Interviewer: The target is Death on curing protein, from Micromonosporaceae: MDLIDQHERDAAEHLAAHGLRVDAGCVPIVRDILIRETRHEADFYAGTGTVPGNTELMRICAVQLWHAGAVEDALLLSRARGTSMDATGAIDAELMLGAGVARTQEYVSALRTDEARQILDEIAWV

The starting minibinder is: RRRRRRGISNEEILEELIEILEEFFRRHPRYRPQFDFRKLREVFRSAPDASPEELLELLEERFGGRFRPLARIMRRILFA

Here is the predicted structure of the unmutated complex.
């Protein structure tokens, strides 16, 4: 009944259904879930949504994307982490580095955006 | 090994919690103004004999939605 308990159960169901190493065909599903929960968290703290994102589920999705190793997911994970204190604490910065430090830095630096600079700052603490 | 640490007092829990939060705010200063350490200390002072579960309930009542990082940190302290 408690929202925290509900979020933990939903995260556990997702993990049980997919494991930490999801099939390649399921990776888009994982991204969609992360984007959805990121939106919920952002809307909650902006005052335009009434239910916060499920940061436990976001953490599981982050681990799944880390294993998948696509360098572009550093962007999704940085956006998820930046929505709130809870999301920042739930998603360790290391999870943005599934493609490895060097490849991630190369990819992100080439984007030449303010978002890219924020990601580089975040991973410097890793 | 998810065993509860024996002999840890509520004062020790509070001091470890503050240490972890101060490290977090050092790395993420934008969140520091959102957090009231005096209120945190008041909760622990008001219930010196509370179990960890009772402390978590009090923290949720006093901090609302900003409580969730505290719950994670407390579990890390208790079940290291």
């Amino acid at each position: 009944m408690d929202l925290i308990d509900q979020h933990e159960r939903d995260a556990a169901e997702h993990l049980a259904a997919h494991g930490l190493r999801v099939d390649a065909g399921c990776v888009p599903i994982v991204r969609d879930i992360l984007i959805r929960e990121t939106r919920h968290e952002a809307d909650f703290y902006a005052g335009t949504g009434t239910v916060p994102g499920n940061t436990e589920l976001m953490r599981i999705c982050a681990v799944q994307l880390w294993h998948a190793g696509a360098v572009e997911d550093a962007l999704l994970l940085s956006r998820a982490r930046g929505t709130s204190m809870d999301a920042t604490g739930a998603i360790d910065a290391e999870l943005m580095l599934g493609a490895g430090v060097a490849r991630t830095q190369e990819y992100v630096s080439a984007l030449r955006t303010d978002e890219a600079r924020q990601i580089l700052d975040e991973i410097a603490w890793v | 090994r998810r065993r509860r640490r024996r002999g840890i007092s509520n004062e020790e829990i509070l001091e470890e919690l503050i240490e972890i939060l101060e490290e977090f705010f050092r790395r993420h200063p934008r969140y520091r103004p959102q957090f009231d350490f005096r209120k945190l200390r008041e909760v622990f002072r008001s219930a010196p004999d509370a179990s960890p579960e009772e402390l978590l309930e009090l923290l949720e009542e006093r901090f609302g939605g900003r409580f969730r990082p505290l719950a994670r940190i407390m579990r890390r302290i208790l079940f290291a």

Designer: Every structure and outcome here is a model's prediction, plausible but unconfirmed by measurement.

Interviewer: How would aspartate in place of the binder's His28, with alanine in place of Arg75, change the interaction?

Designer: It is predicted to weaken it, so the starting design remains the incumbent. His28 rests against target Thr88, while Arg75 only grazes target Glu8. The variant has no reliable bound arrangement, and neither substitution can be blamed alone.

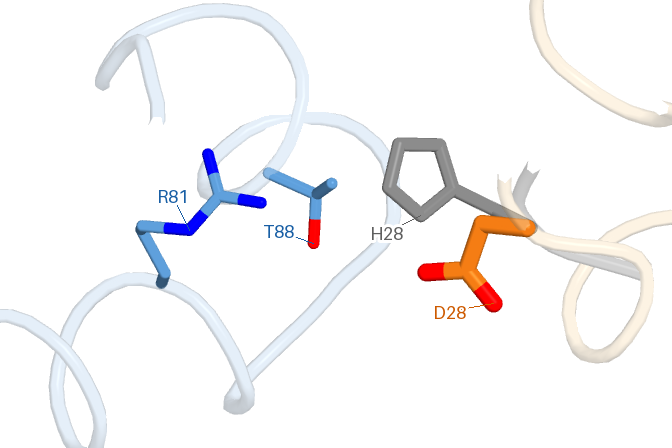
Aspartate in place of binder His28, overlaid on the earlier pose near target Arg81 and Thr88, with the old side chain gray, the new one orange and target residues blue. In every panel, a dashed line is a polar contact in that particular model; a bond that most other predictions lack is treated as absent in the text.

Interviewer: True or false: phenylalanine in place of Pro69 makes the binder weaker in the model.

Designer: False, it is predicted to be far stronger and becomes the incumbent. Both residues sit in the binder's fifth helix against target Met85 and Asp86, but phenylalanine adds a backbone hydrogen bond to Asp86. The gain may come from its larger surface and its backbone NH, which proline lacks. Nearby, binder Arg66 picks up target Tyr45, though binder Arg72 loses its salt bridge to target Asp86.

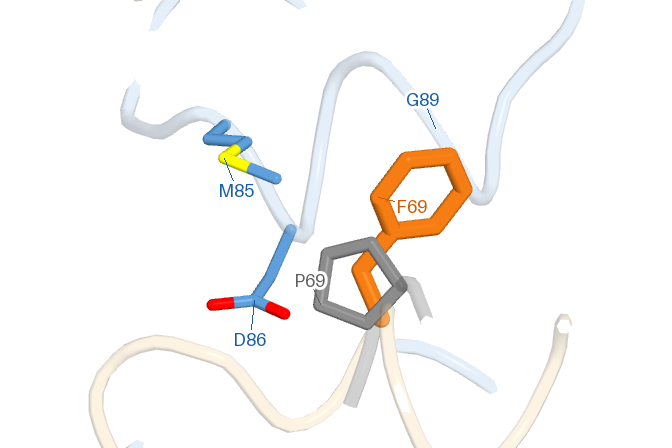
Phenylalanine in place of binder Pro69, beside target Met85, Asp86 and Gly89.

Interviewer: What's the verdict on leucine in place of the binder's Ile20, aspartate in place of Glu22 and isoleucine in place of Met74?

Designer: Indifferent: no real change in predicted binding, so the incumbent stays. These conservative substitutions fall at helical positions with no lasting target contact before or after.

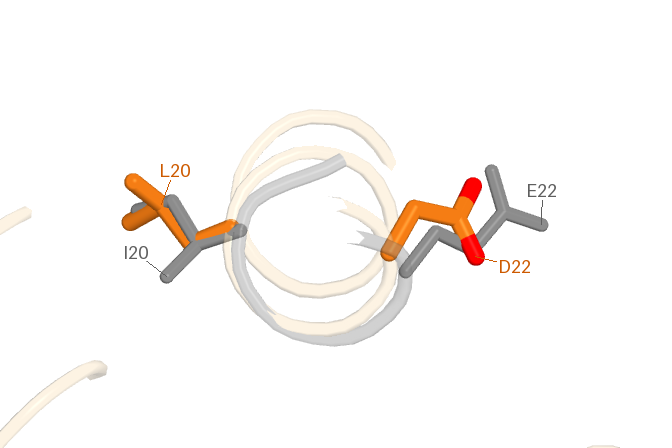
Leucine in place of binder Ile20 and aspartate in place of Glu22, with no target residue close enough to show.

Interviewer: Can a binder with asparagine in place of Phe25, aspartate in place of His28 and arginine in place of Glu60 beat the incumbent?

Designer: No, its predicted binding falls far short. In the incumbent, Phe25 covers target Met85, His28 meets target Thr88, and Glu60 sits near the like-charged target Asp2. Losing nonpolar cover may outweigh any relief of repulsion, but the variant's placement is too uncertain to tell.

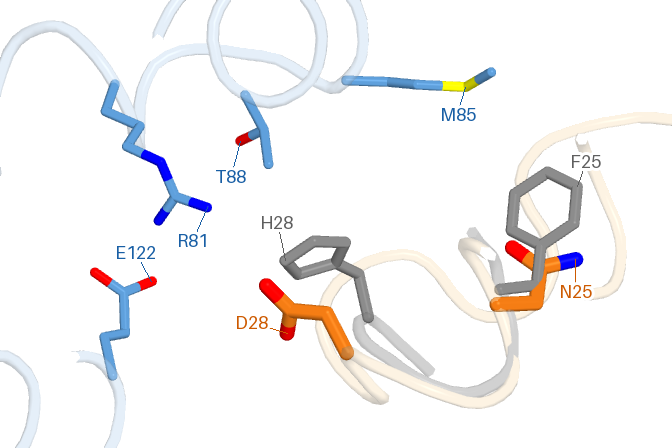
Aspartate in place of binder His28 and asparagine in place of Phe25, overlaid on the earlier pose near target Arg81, Met85 and Thr88.

Interviewer: Does valine in place of the binder's His28 reduce predicted binding?

Designer: Yes, the model has it binding less well. Valine still reaches target Thr88 from this loop, but binder Tyr31 loses its hydrogen bond to that threonine. The branched side chain may disturb the local fit.

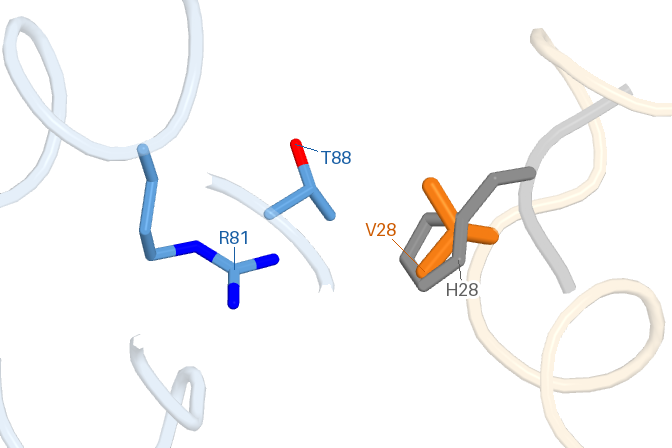
Valine in place of binder His28, near target Arg81 and Thr88.

Interviewer: How would leucine in place of the binder's Arg66 change the interaction?

Designer: It likely wouldn't change predicted binding, and it isn't kept. This loop arginine lies against target Phe44 and Tyr45, hydrogen bonding to the latter. Leucine meets target Met85 instead, while binder Arg68 gains a hydrogen bond to target Tyr45, so the changes may cancel.

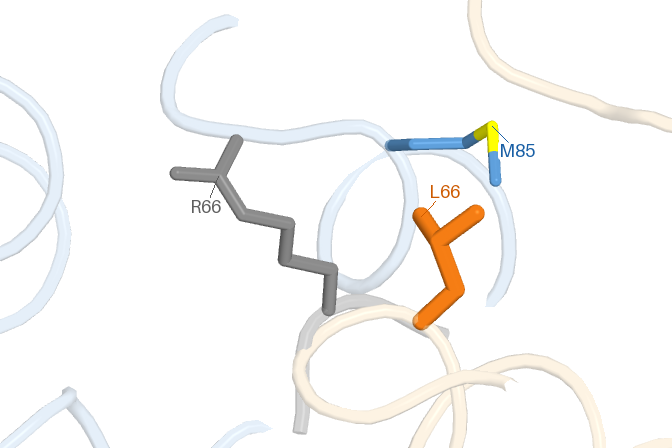
Leucine in place of binder Arg66 near target Met85, with the old binder overlaid on the new pose.

Interviewer: True or false: isoleucine in place of the binder's Gln34, with valine in place of Arg68, weakens modelled binding.

Designer: True, it is predicted to be far weaker. Arg68 forms salt bridges with target Glu41 and Asp86 and hydrogen bonds to the backbone of target Gly53. Short, uncharged valine merely leans on Asp86. Gln34 only brushes target Tyr45, so losing the arginine is the likelier cause, though this step doesn't isolate it.

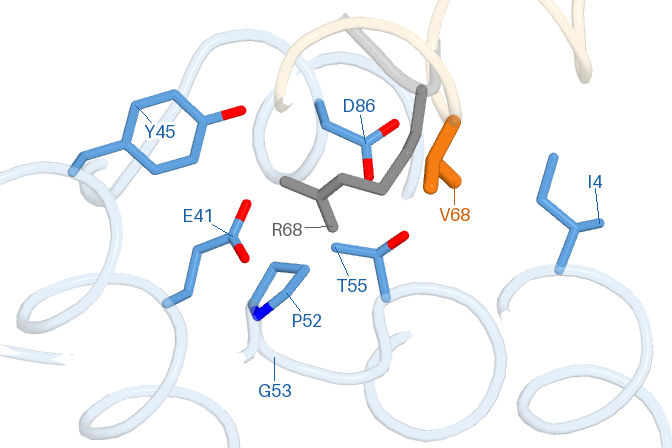
Valine in place of binder Arg68, with target residues including Glu41, Pro52, Gly53 and Asp86.

Interviewer: What's the verdict on tyrosine in place of both Phe24 and Phe69 in the binder, with leucine in place of Arg66?

Designer: Unfavorable: much weaker predicted binding. Both phenylalanines contact target Met85 in the incumbent, and the variant finds no convincing placement. Leucine alone is neutral at position 66, which casts suspicion on one or both new hydroxyls.

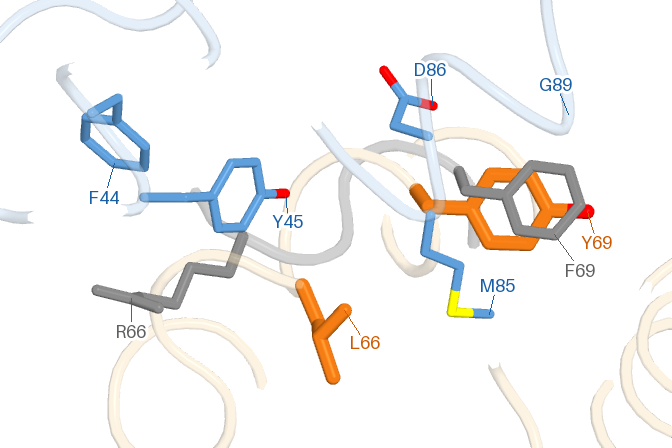
Tyrosine in place of binder Phe69 and leucine in place of Arg66, near target Phe44, Tyr45, Met85 and Asp86.

Interviewer: Can a binder with phenylalanine in place of Leu21 and tyrosine in place of Phe67 out-bind the incumbent in the model?

Designer: No, it is expected to fall short. Position 21 has no persistent target contact, and either ring at loop position 67 touches target Met85. Binder Arg75 loses a salt bridge to target Asp5, but the substituted residues' own contacts don't explain the decline.

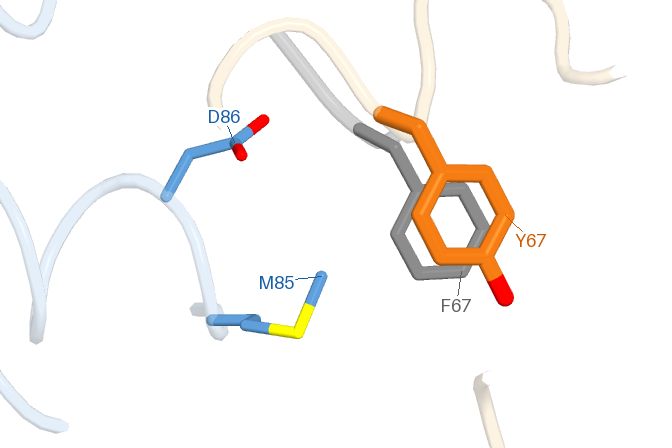
Tyrosine in place of binder Phe67, beside target Met85 and Asp86.

Interviewer: Does isoleucine in place of the binder's Leu21, with glutamine in place of Phe69, reduce computed binding?

Designer: Yes, the predicted drop is large. No dependable complex emerges. Position 21 makes no sustained target contact, so I suspect that flexible, polar glutamine cannot replace the ring against target Met85 and Asp86, although isoleucine could also disturb the fold.

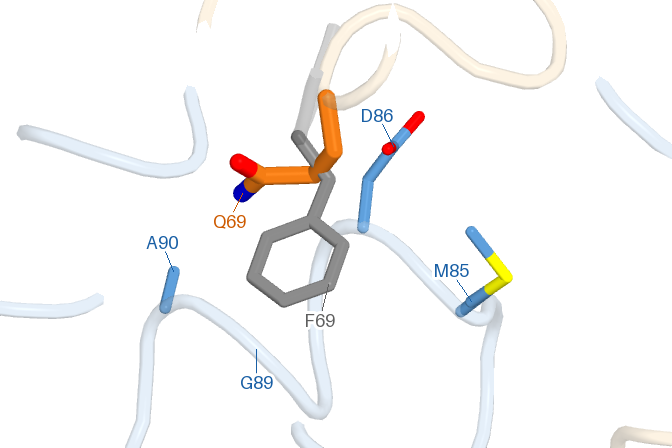
Glutamine in place of binder Phe69, near target Met85, Asp86, Gly89 and Ala90.

Interviewer: How would asparagine in place of the binder's His28 change the interaction?

Designer: Predicted binding would hardly move, so histidine stays. Asparagine only skims target Arg81 and Thr88. Since valine keeps the Thr88 contact yet fares worse, a neutral polar side chain may matter more here than close packing.

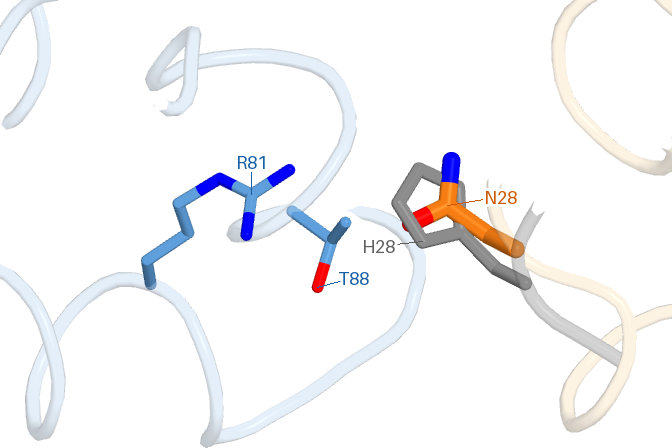
Asparagine in place of binder His28, near target Arg81 and Thr88.

Interviewer: True or false: tyrosine in place of the binder's Phe24, on its own, weakens predicted binding.

Designer: True, it becomes far weaker in the model. From the first helix, phenylalanine covers target Met85, Thr88 and Gly89. Tyrosine hydrogen bonds to the Met85 backbone but gives up Thr88. That bond may not repay the cost of burying a hydroxyl. This substitution could also account for the earlier loss with two tyrosines.

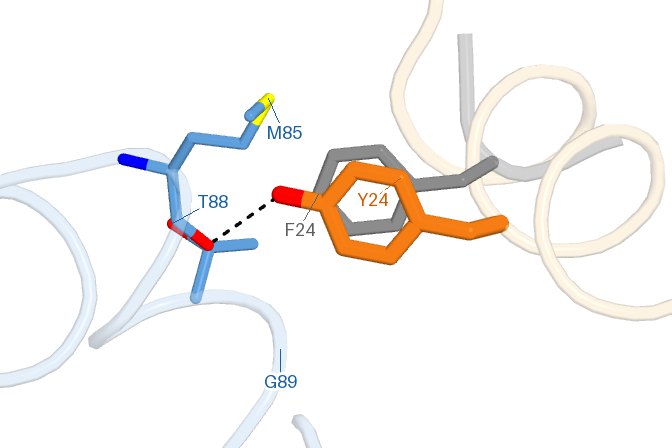
Tyrosine in place of binder Phe24, beside target Met85, Thr88 and Gly89.

Interviewer: What's the verdict on tryptophan in place of the binder's Phe25?

Designer: Unfavorable: far weaker computed binding. Phe25, also in the first helix, presses against target Met85. The larger double ring may not fit, but there is no trustworthy bound structure to confirm that.

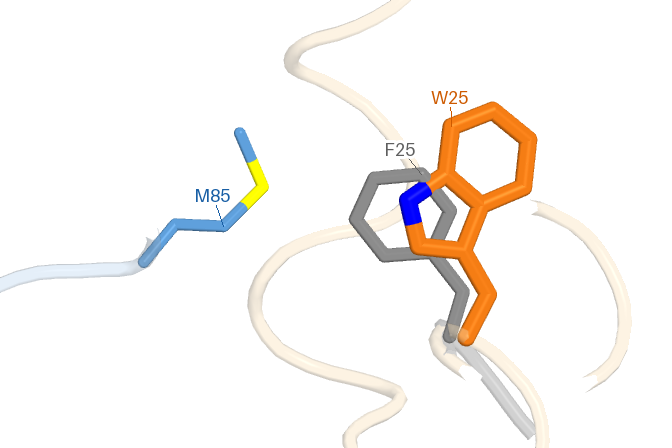
Tryptophan in place of binder Phe25, beside target Met85.

Interviewer: Can a binder with leucine in place of Phe24 and histidine in place of Arg72 outdo the incumbent?

Designer: No, predicted binding falls far below it. Arg72 forms a salt bridge with target Glu56, hydrogen bonds to target Thr55 and touches target Ala90. Histidine is shorter and mostly uncharged, while leucine removes the ring over target Met85. Either could hurt, and the variant's position is unresolved.

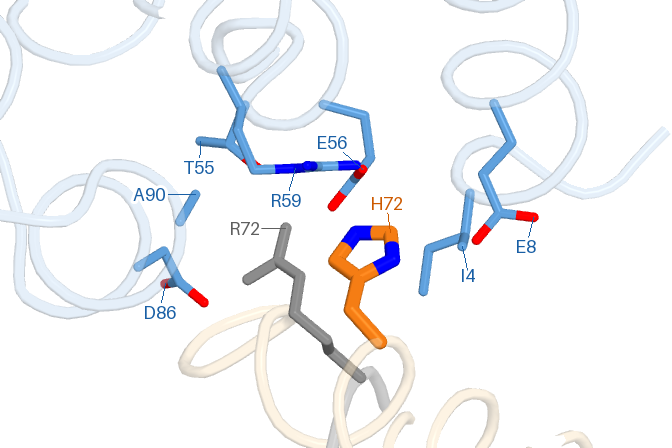
Histidine in place of binder Arg72, with target residues including Thr55, Glu56, Arg59 and Ala90.

Interviewer: Does isoleucine in place of both Leu17 and Leu70 in the binder, with tyrosine in place of Phe69, reduce modelled binding?

Designer: No, predicted binding rises greatly, and all three enter the incumbent. Tyr69 keeps the backbone hydrogen bond to target Asp86 and trades contact with target Met85 for Gly89. The backbone bond to target Tyr45 passes from binder Arg66 to Phe67. Neither isoleucine steadily touches the target, but they may adjust the binder's core, so the credit belongs to the set.

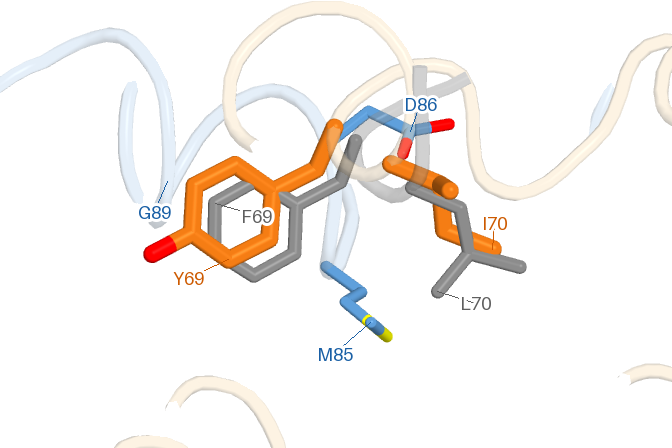
Tyrosine in place of binder Phe69 and isoleucine in place of Leu70, with target Met85, Asp86 and Gly89.

Interviewer: How would isoleucine in place of the binder's Leu56, with lysine in place of Arg75, change the interaction?

Designer: It is predicted to strengthen it, and both are carried forward. Ile56, in the fourth helix, makes a nonpolar contact with target Ile4 that leucine lacks, and binder Glu60 now hydrogen bonds to the backbone of target Leu3. Lys75 preserves the salt bridge to target Glu8. The wider footprint may explain the gain, though neither substitution is isolated.

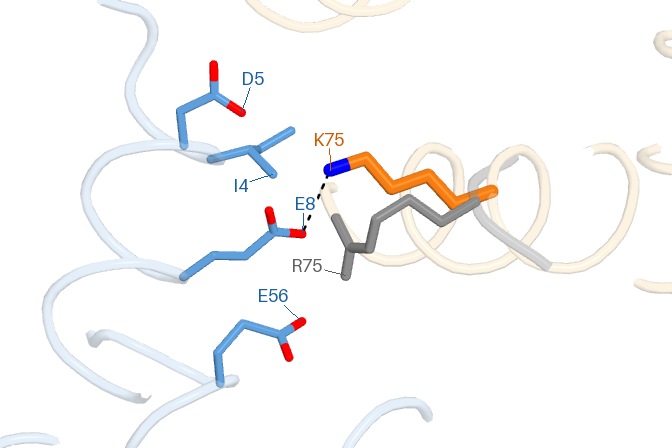
Lysine in place of binder Arg75, near target Ile4, Asp5, Glu8 and Glu56.

Interviewer: True or false: phenylalanine in place of the binder's Tyr69 weakens computed binding.

Designer: True, it is predicted to weaken, so tyrosine stays. The ring's contact shifts from target Gly89 back to Met85, and binder Arg68 loses its hydrogen bond to target Gly53. This step isolates the hydroxyl, which seems to help by positioning the ring, as it makes no evident bond to the target itself.

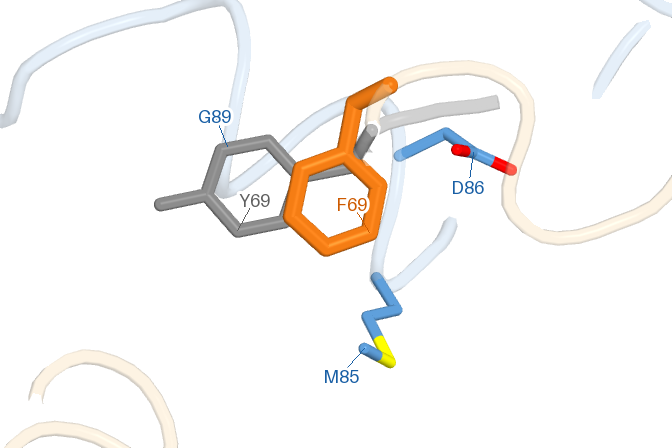
Phenylalanine in place of binder Tyr69, beside target Met85, Asp86 and Gly89.

Interviewer: What's the verdict on asparagine in place of the binder's His28, valine in place of Phe67 and phenylalanine in place of Tyr69?

Designer: Unfavorable: predicted binding is much weaker. Phe67 rests on target Met85 and makes backbone hydrogen bonds to target Tyr45 and Asp86, whereas valine scarcely reaches Asp86. Separately, Asn28 is neutral and Phe69 costs less than this, so valine probably deepens the loss.

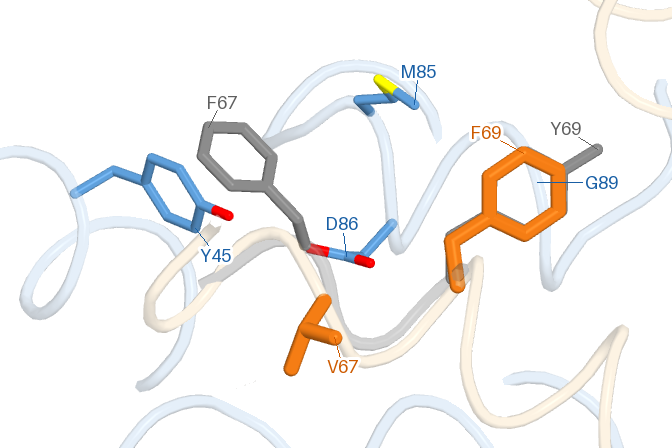
Phenylalanine in place of binder Tyr69 and valine in place of Phe67, near target Tyr45, Met85, Asp86 and Gly89.

Interviewer: Which design comes out best overall?

Designer: The one with isoleucine in place of Leu17, Leu56 and Leu70, tyrosine in place of Pro69 and lysine in place of Arg75. Its interface is confidently modelled, and it is predicted to bind far better than the start.

Its sequence is: RRRRRRGISNEEILEEIIEILEEFFRRHPRYRPQFDFRKLREVFRSAPDASPEELIELLEERFGGRFRYIARIMKRILFA

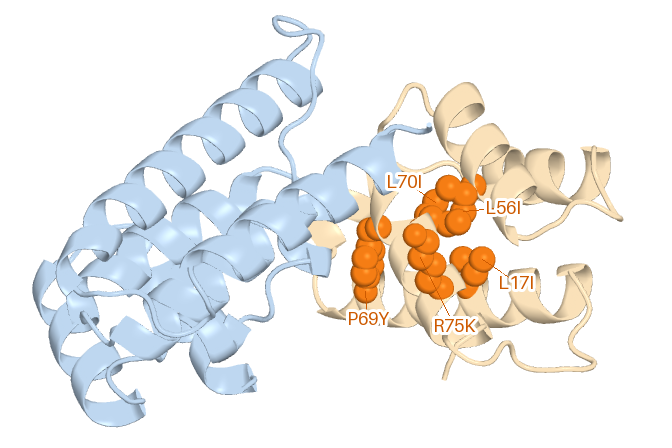
The whole final complex, with the target pale blue, the binder pale orange and side chains that differ from the start as orange spheres.

Interviewer: What does this target want from a binder?

Designer: The predictions favor aromatic rings around the target's Met85 to Gly89 stretch, supplied by binder Phe24, Phe25, Tyr31, Phe67 and Tyr69. The particular ring matters: phenylalanine does best at 24 and 25, while at 69 tyrosine beats phenylalanine, which far outdoes proline.

Around that patch, the favored designs offer long, positive side chains to the target's acids: binder Arg68 to target Glu41 and Asp86, Arg72 to target Glu56, and Lys75 to target Glu8. A nonpolar contact from binder position 56 to target Ile4 may help too. Binder position 28 accepts histidine or asparagine, and 66 tolerates leucine.

In the binder, the predictions argue against tyrosine at 24, tryptophan at 25 and valine at 28. Less certainly, because these come only in combinations, they also disfavor aspartate at 28, shortening Arg68 or Arg72, and removing the rings at 24, 25, 67 or 69.